Q: The target is the bacterial ribonuclease VapC: MAQSFFDTNVILYLLGEGPKADRAETLLAQGGVISVQVLNEALVNCRRKAKMSHEEAGEFLGAIRALCETRPLTEGTHDIGRALGTRYGFSVYDSMIVAAALEAGCETLWSEDMHDGLLVEGRLRIVNPFRPG

The starting nanobody, numbered sequentially along its chain, is: EVQLVESGGGLVQAGGSLRLSCAASGFTSLILKSGWYRQAPGKQRVVVASIGYSGSTYYPDSVKGRFTISRDNAKNTVYLQMNSLKPEDTAVYYCAKRALSRPFEYHWGQGTQVTVSS

Structure prediction before any mutation:
């Protein structure tokens, strides 16, 4: 079964409303993969933007961890990410997310803010799940 | 057990207003969003207002500017203020909530009828 990797903003749309939130719910209900970086970025947003208490943020992120496989960040992840940043021009954090998705063997990276449609290393497609068509 | 109870529906003349209420009980996990949906005879149930955990709201163009969702977290109640009602707003209106659970769950009320006469 092909696995999908979720960028942080896809997770955070669960806290908002509208078609993007509905789409994020559908995707996350199917499960997938995230990294510890995604959890940490989400935690910052839960606390600062959504104004969650520590308990609420823990409950939210705990549910995300139950739906998704969480991958660690390693020195290998870092090295791959730096090479991807050089080759594709990704920002530092984007390159680390892409690296984690490649290491996990994912075929799809769901991300709103990266280059929609880009095929990374011939095997990982970055897809914006919120674009019409 | 989770229960959602709608109230405030009824018959109203075109141009009039109604305020729907939805009282919730029995939720044991974080509620991610609450919304109002409607279903006219022979049509699919569609969203007319929703509010996310963060307080952000969504309205389709057909009701934007006329409908307002709000909530009172202390009372576990969500409201729909419907102004400038039109005959095409006639439908059964449902309250819905999505709880943070495994898997994600929508919970629905039984619905309240809104009829807008010419």
């Amino acid at each position: 079964m092909a696995q999908s990797f979720f960028d942080t903003n896809v997770i955070l749309y669960l806290l908002g409303e509208g078609p993007k939130a509905d789409r994020a719910e559908t995707l996350l209900a199917q499960g997938g993969v995230i990294s510890v970086q995604v959890l940490n970025e989400a935690l910052v947003n839960c606390r600062r933007k959504a104004k969650m208490s520590h308990e609420e943020a823990g409950e939210f992120l705990g549910a995300i961890r139950a739906l998704c496989e969480t991958r660690p960040l390693t020195e290998g992840t870092h090295d791959i990410g730096r090479a991807l940043g050089t080759r594709y021009g990704f920002s530092v954090y984007d390159s680390m997310i892409v690296a984690a998705a490649l290491e996990a063997g994912c075929e799809t990276l769901w991300s709103e803010d990266m280059h929609d449609g880009l095929l990374v290393e011939g095997r990982l497609r970055i897809v914006n799940p919120f674009r019409p068509g | 057990e989770v229960q959602l109870v709608e109230s405030g529906g009824g018959l109203v003349q075109a141009g009039g207003s109604l305020r729907l209420s939805c009282a919730a009980s029995g939720f044991t996990s974080l509620i991610l969003k609450s919304g109002w949906y409607r279903q006219a005879p022979g049509k699919q149930r569609v969203v007319v207002a929703s509010i996310g955990y963060s307080g952000s709201t969504y309205y389709p163009d057909s009701v934007k500017g006329r409908f307002t969702i709000s909530r009172d977290n202390a009372k576990n109640t969500v409201y729909l203020q419907m102004n400038s009602l039109k005959p095409e707003d006639t439908a059964v209106y449902y309250c819905a909530k999505r709880a943070l659970s495994r898997p994600f769950e929508y919970h629905w009320g039984q619905g309240t009828q809104v009829t807008v006469s010419s």

A: Every structure and outcome here is a computed prediction, not a measurement.

Q: Does the nanobody mutant L30→Y/G52→Y bind more tightly or more loosely than the start?

A: More loosely, by prediction, so the start remains our reference. Y30 trades a backbone hydrogen bond to target E59 for a bond to E56's backbone and contact with E59 and F60. Where glycine only grazed the target's L15–E17 stretch, Y52 presses against E17, G18, A21 and D22. The pose shifts, possibly from crowding, and binder K33 and S50 lose their bonds to E17.

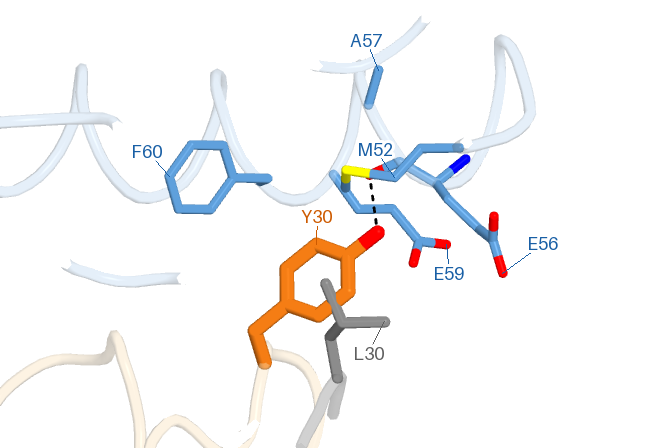
L30→Y beside target E56, E59 and F60, with the old side chain gray, the new one orange and target residues blue. Each close-up shows one of several predicted models, with close polar atoms joined by dashes; the description keeps to bonds found in a majority of the models.

Q: If we introduce Y58→R/R98→Y, should the binder improve?

A: No, expect no meaningful change, and neither is kept. R58 retains the contact with target E17 and G18 and adds a salt bridge to D22, while Y98 gives up the bridge to target E25. The two may cancel out.

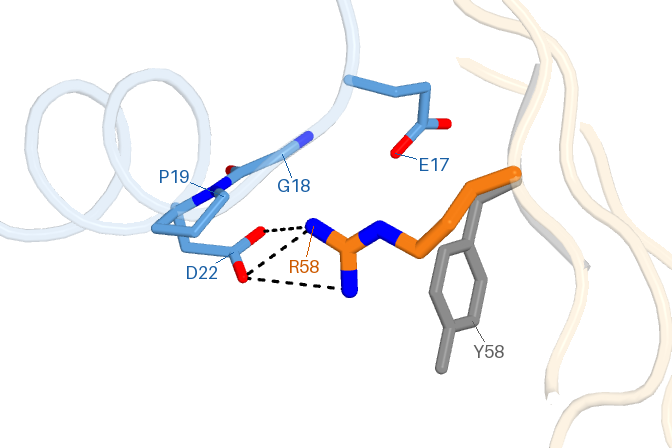
Y58→R near target E17, G18 and D22, with the old binder laid onto the new pose.

Q: Is S54→P/R98→H a gain or a loss?

A: A predicted wash, so the reference stands. Proline rests against target L15 but, lacking an amide hydrogen and a hydroxyl, loses serine's hydrogen bonds to it. H98 holds target E25 with a hydrogen bond instead of a salt bridge.

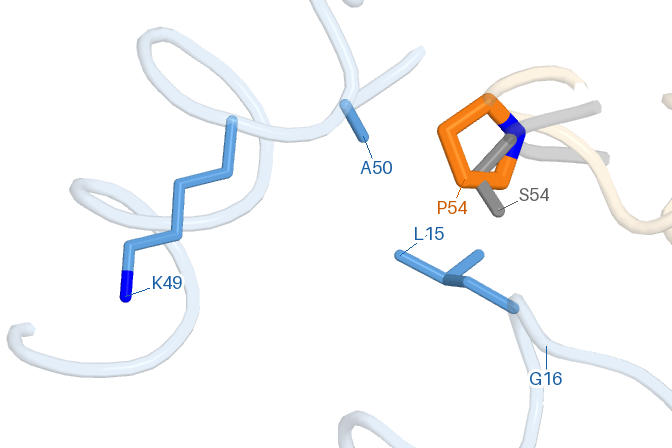
S54→P beside target L15 and G16.

Q: Does Y53→K/L100→F tighten or loosen binding?

A: It loosens predicted binding and is dropped. K53 keeps tyrosine's contacts with target L15 and M52 and turns its hydrogen bond to E56 into a salt bridge. F100 stays on target F60 and A63, leaves E59 and reaches L14, I64 and L67. These contacts look favorable and don't explain the decline.

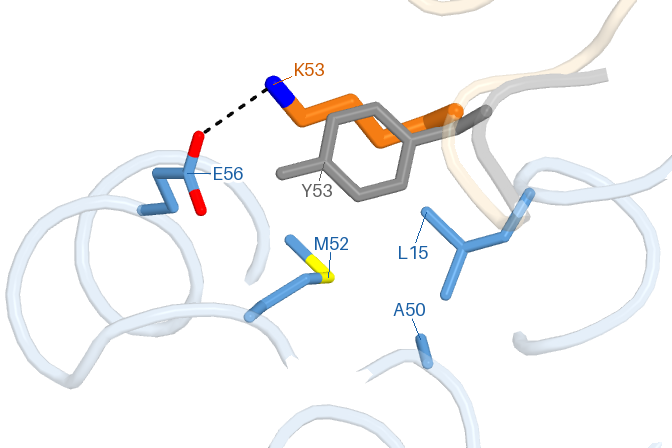
Y53→K among target L15, M52 and E56.

Q: Should we expect an improvement from L32→Y/K33→I?

A: No, expect a steep decline, and the reference stays. The mutant cannot be placed reliably, so its contacts are unknown. L32 originally lies against target F60, and K33 pairs with target E17, D22 and E25. Removing a positive charge from that acidic patch plausibly hurts, though the larger Y32 may contribute.

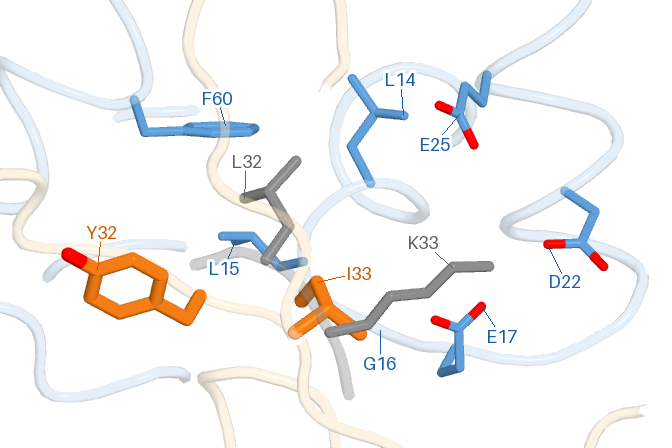
L32→Y/K33→I with target E17, D22, E25 and F60.

Q: Does L30→Y/G52→H come out as a gain or a loss?

A: A large predicted loss, also discarded. In the reference, L30's backbone bonds to target E59 and G52 skims L15–E17; the mutant has no dependable pose to compare. A ring at binder position 52 may again be too bulky, but both such mutants also carry Y30.

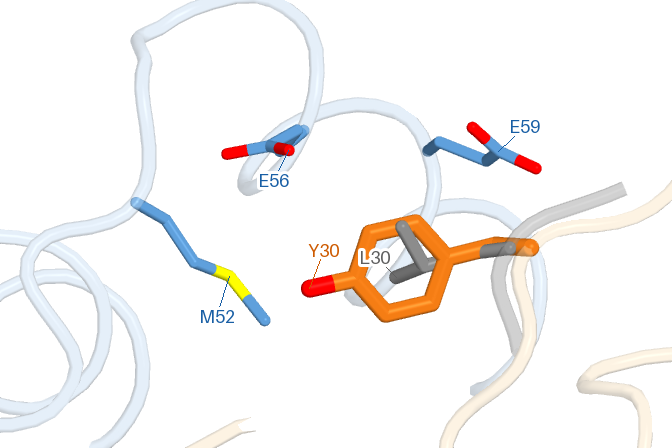
L30→Y near target M52, E56 and E59, with the mutant laid onto the earlier design's pose.

Q: Is S54→D/Y58→R tighter or looser than the reference?

A: Far tighter, as modelled, and it becomes the reference. Where tyrosine only leaned on the target loop, R58 forms salt bridges with E17 and D22. D54 loses serine's side-chain bond to target L15 but keeps the backbone pairing. Charge matching at 58 is a likely contributor, although R58 brought no net gain alongside Y98, and D54 may share the credit.

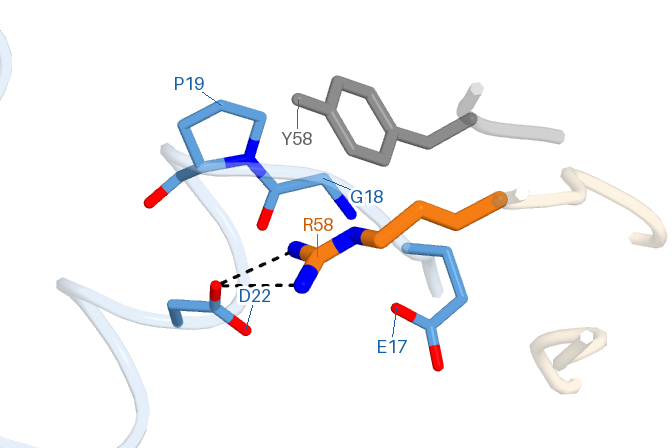
Y58→R beside target E17, G18 and D22.

Q: If we add S50→Y/R58→T, should binding improve?

A: No, expect a large decline, so neither stays. T58 hardly reaches target E17 and loses arginine's bridges to E17 and D22. Y50 still touches E17 but lacks serine's hydrogen bond. Both replacements take polar partners from the same glutamate, which probably explains the cost.

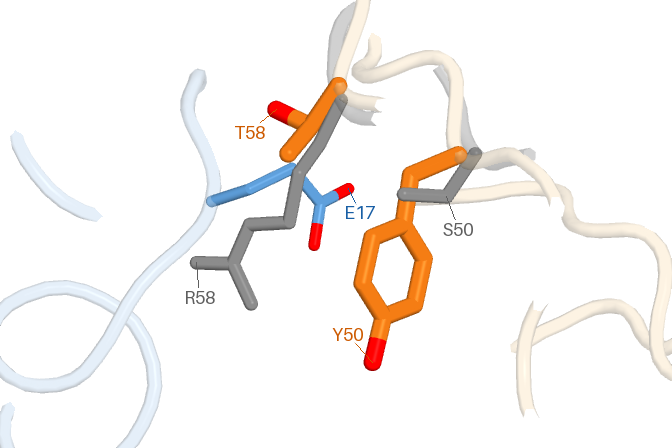
S50→Y/R58→T around target E17, with the old binder laid onto the new pose.

Q: Would you call I51→K/R98→K a gain or a loss?

A: Seemingly neither in the prediction, and the reference is unchanged. Binder position 51 only brushes target E17 either way, and K98 preserves arginine's salt bridge to target E25.

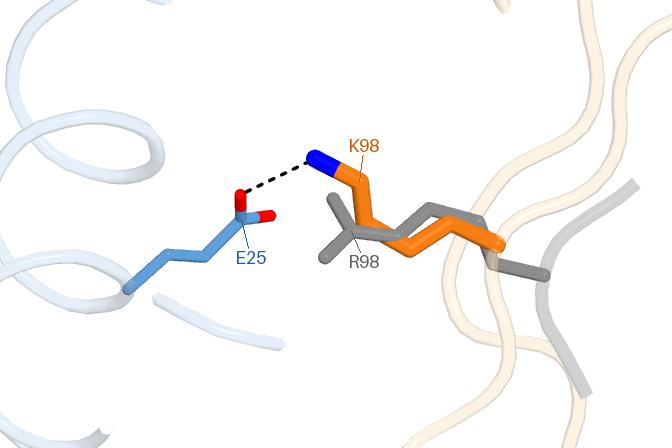
R98→K beside target E25.

Q: Does R58→S/F104→L hold on more tightly or more loosely?

A: More loosely, as computed, so it is set aside. S58 loses the bridges to target E17 and D22. The smaller L104 keeps target E25 and A29 but misses the hydrophobic L28 and L67 that phenylalanine reaches. Either loss could matter.

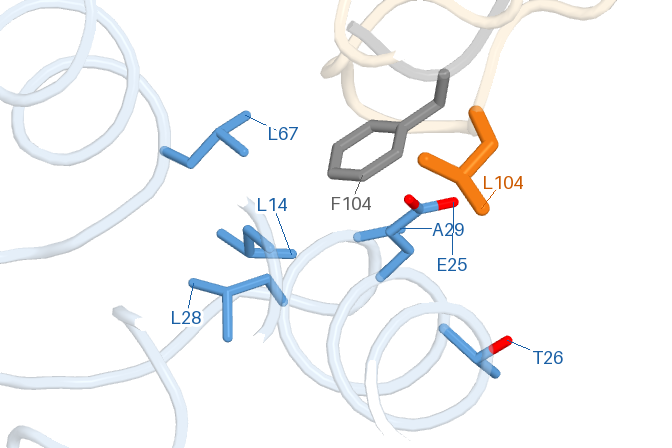
F104→L among target E25, L28, A29 and L67.

Q: Should G52→N/L100→V improve the binder?

A: No, expect a sharp decline, and the reference holds. N52 fills the space beside target L15–E17 and hydrogen-bonds to the backbones of L14 and G16. V100 keeps target F60 but exchanges A63 for E59. The contacts don't clearly explain so large a drop, though asparagine may fit poorly where glycine sat.

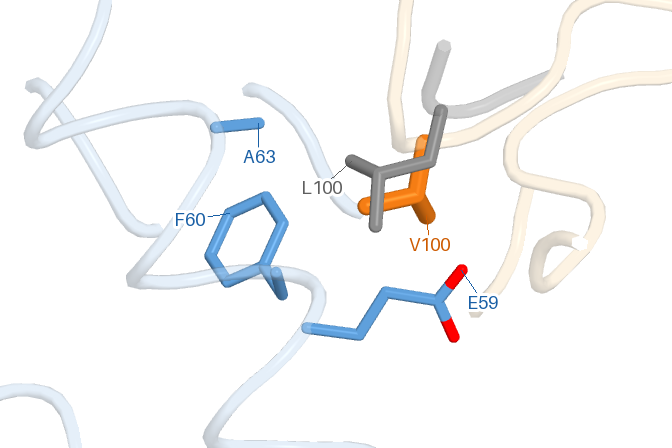
L100→V beside target E59, F60 and A63.

Q: Is Y53→P/R58→Y a gain or a loss for binding?

A: A heavy predicted loss, not carried forward. P53 still touches target L15 but loses the backbone hydrogen bond to it and the contact with M52. Y58 lies against target E17 without arginine's salt bridges.

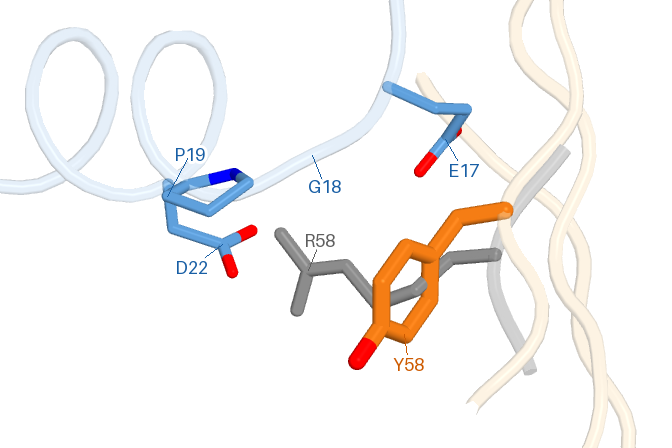
R58→Y near target E17, G18 and D22.

Q: Does R102→S/P103→I bind more tightly or more loosely?

A: More tightly, by prediction, making it the new reference. Binder position 102 has no lasting target contact before or after. I103, unlike proline, reaches target L67, so added hydrophobic contact is a plausible cause, although the replacements aren't tested separately.

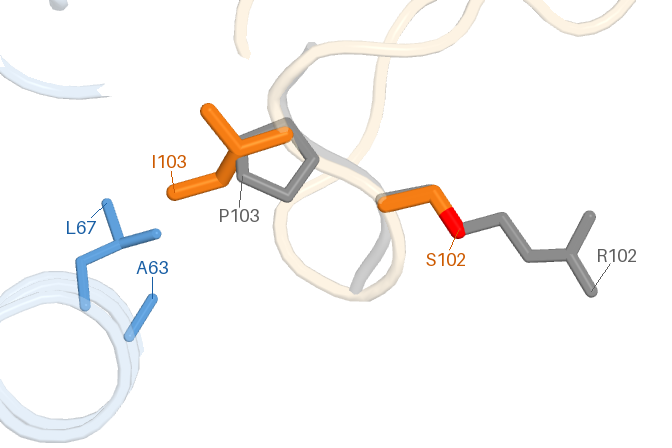
R102→S/P103→I with target A63 and L67.

Q: If we introduce T28→I/K33→G, should we expect better binding?

A: No, expect a decline, and both are dropped. I28 loses only a glancing contact with target E59, whereas G33 loses lysine's salt bridges to target E17 and E25, probably the greater cost. Binder R98 picks up E17, apparently without making up the difference.

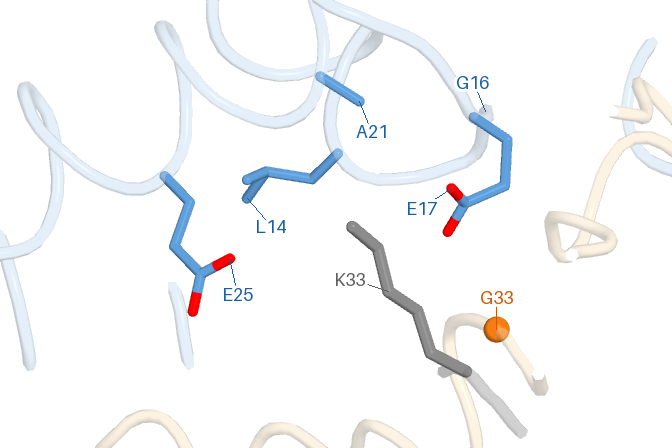
K33→G near target G16, E17 and E25.

Q: Is L30→G/G52→A a gain or a loss?

A: A predicted gain, and it becomes the reference. G30 gives up leucine's contact with target E56 and makes a backbone hydrogen bond to E59, which binder S29 now bonds to as well. A52 settles against target G16, suggesting that a methyl group fits where larger groups may not. The gain comes despite binder K33 losing its bridge to E17.

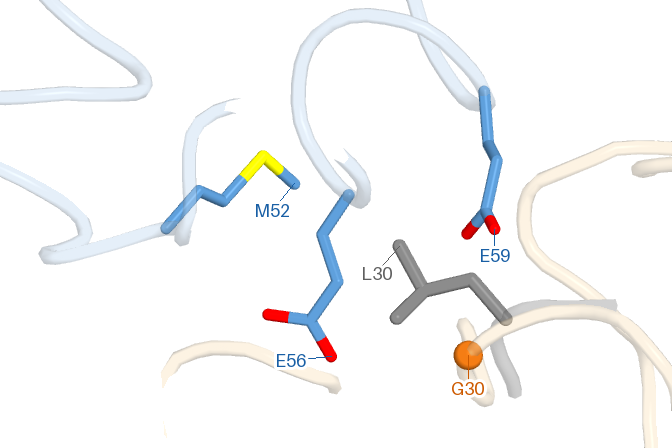
L30→G beside target M52, E56 and E59.

Q: Does G30→I/R58→Y make binding tighter or looser?

A: Far looser, as modelled, so neither is kept. I30 touches target E56, but the bonds from binder positions 29 and 30 to E59 disappear. Y58 keeps contact with target E17 while losing the bridges to E17 and D22 and a hydrogen bond to G18's backbone.

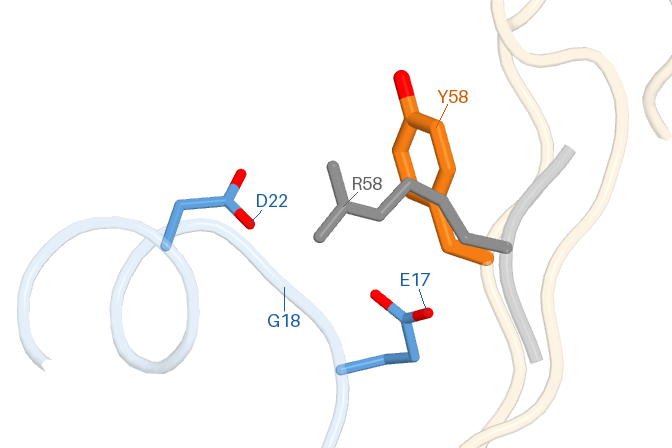
R58→Y beside target E17, G18 and D22.

Q: Which design is best overall?

A: The one carrying L30→G/G52→A/S54→D/Y58→R/R102→S/P103→I, predicted to bind far better than the start, with a confidently modelled interface: EVQLVESGGGLVQAGGSLRLSCAASGFTSGILKSGWYRQAPGKQRVVVASIAYDGSTRYPDSVKGRFTISRDNAKNTVYLQMNSLKPEDTAVYYCAKRALSSIFEYHWGQGTQVTVSS

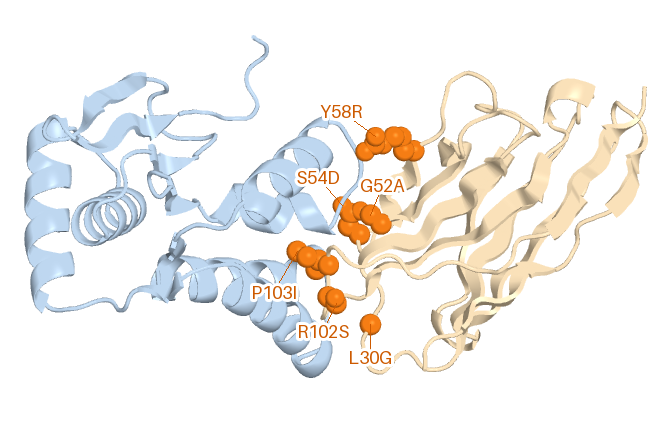
The final complex, with the target pale blue, the binder pale orange and side chains that differ from the start as orange spheres.

Q: What does this target want from a binder?

A: The predictions favor positive charge facing target E17, D22 and E25: arginine at binder position 58, lysine at 33, and arginine or lysine at the more tolerant 98. Along the target's L15–G18 stretch, they favor hydrogen bonds from binder S50 and S56, a small alanine at 52, and backbone pairing from Y53 and D54.

On the helices, they favor binder S29 and G30 bonding to target E59, and hydrophobic L100, I103 and F104 covering target M52, F60, L67 and L28.

Because the replacements come in pairs, individual preferences remain inferences. Still, the predictions argue against removing the charge at binder position 33 or 58, or putting anything larger than alanine at 52, even when it adds contacts.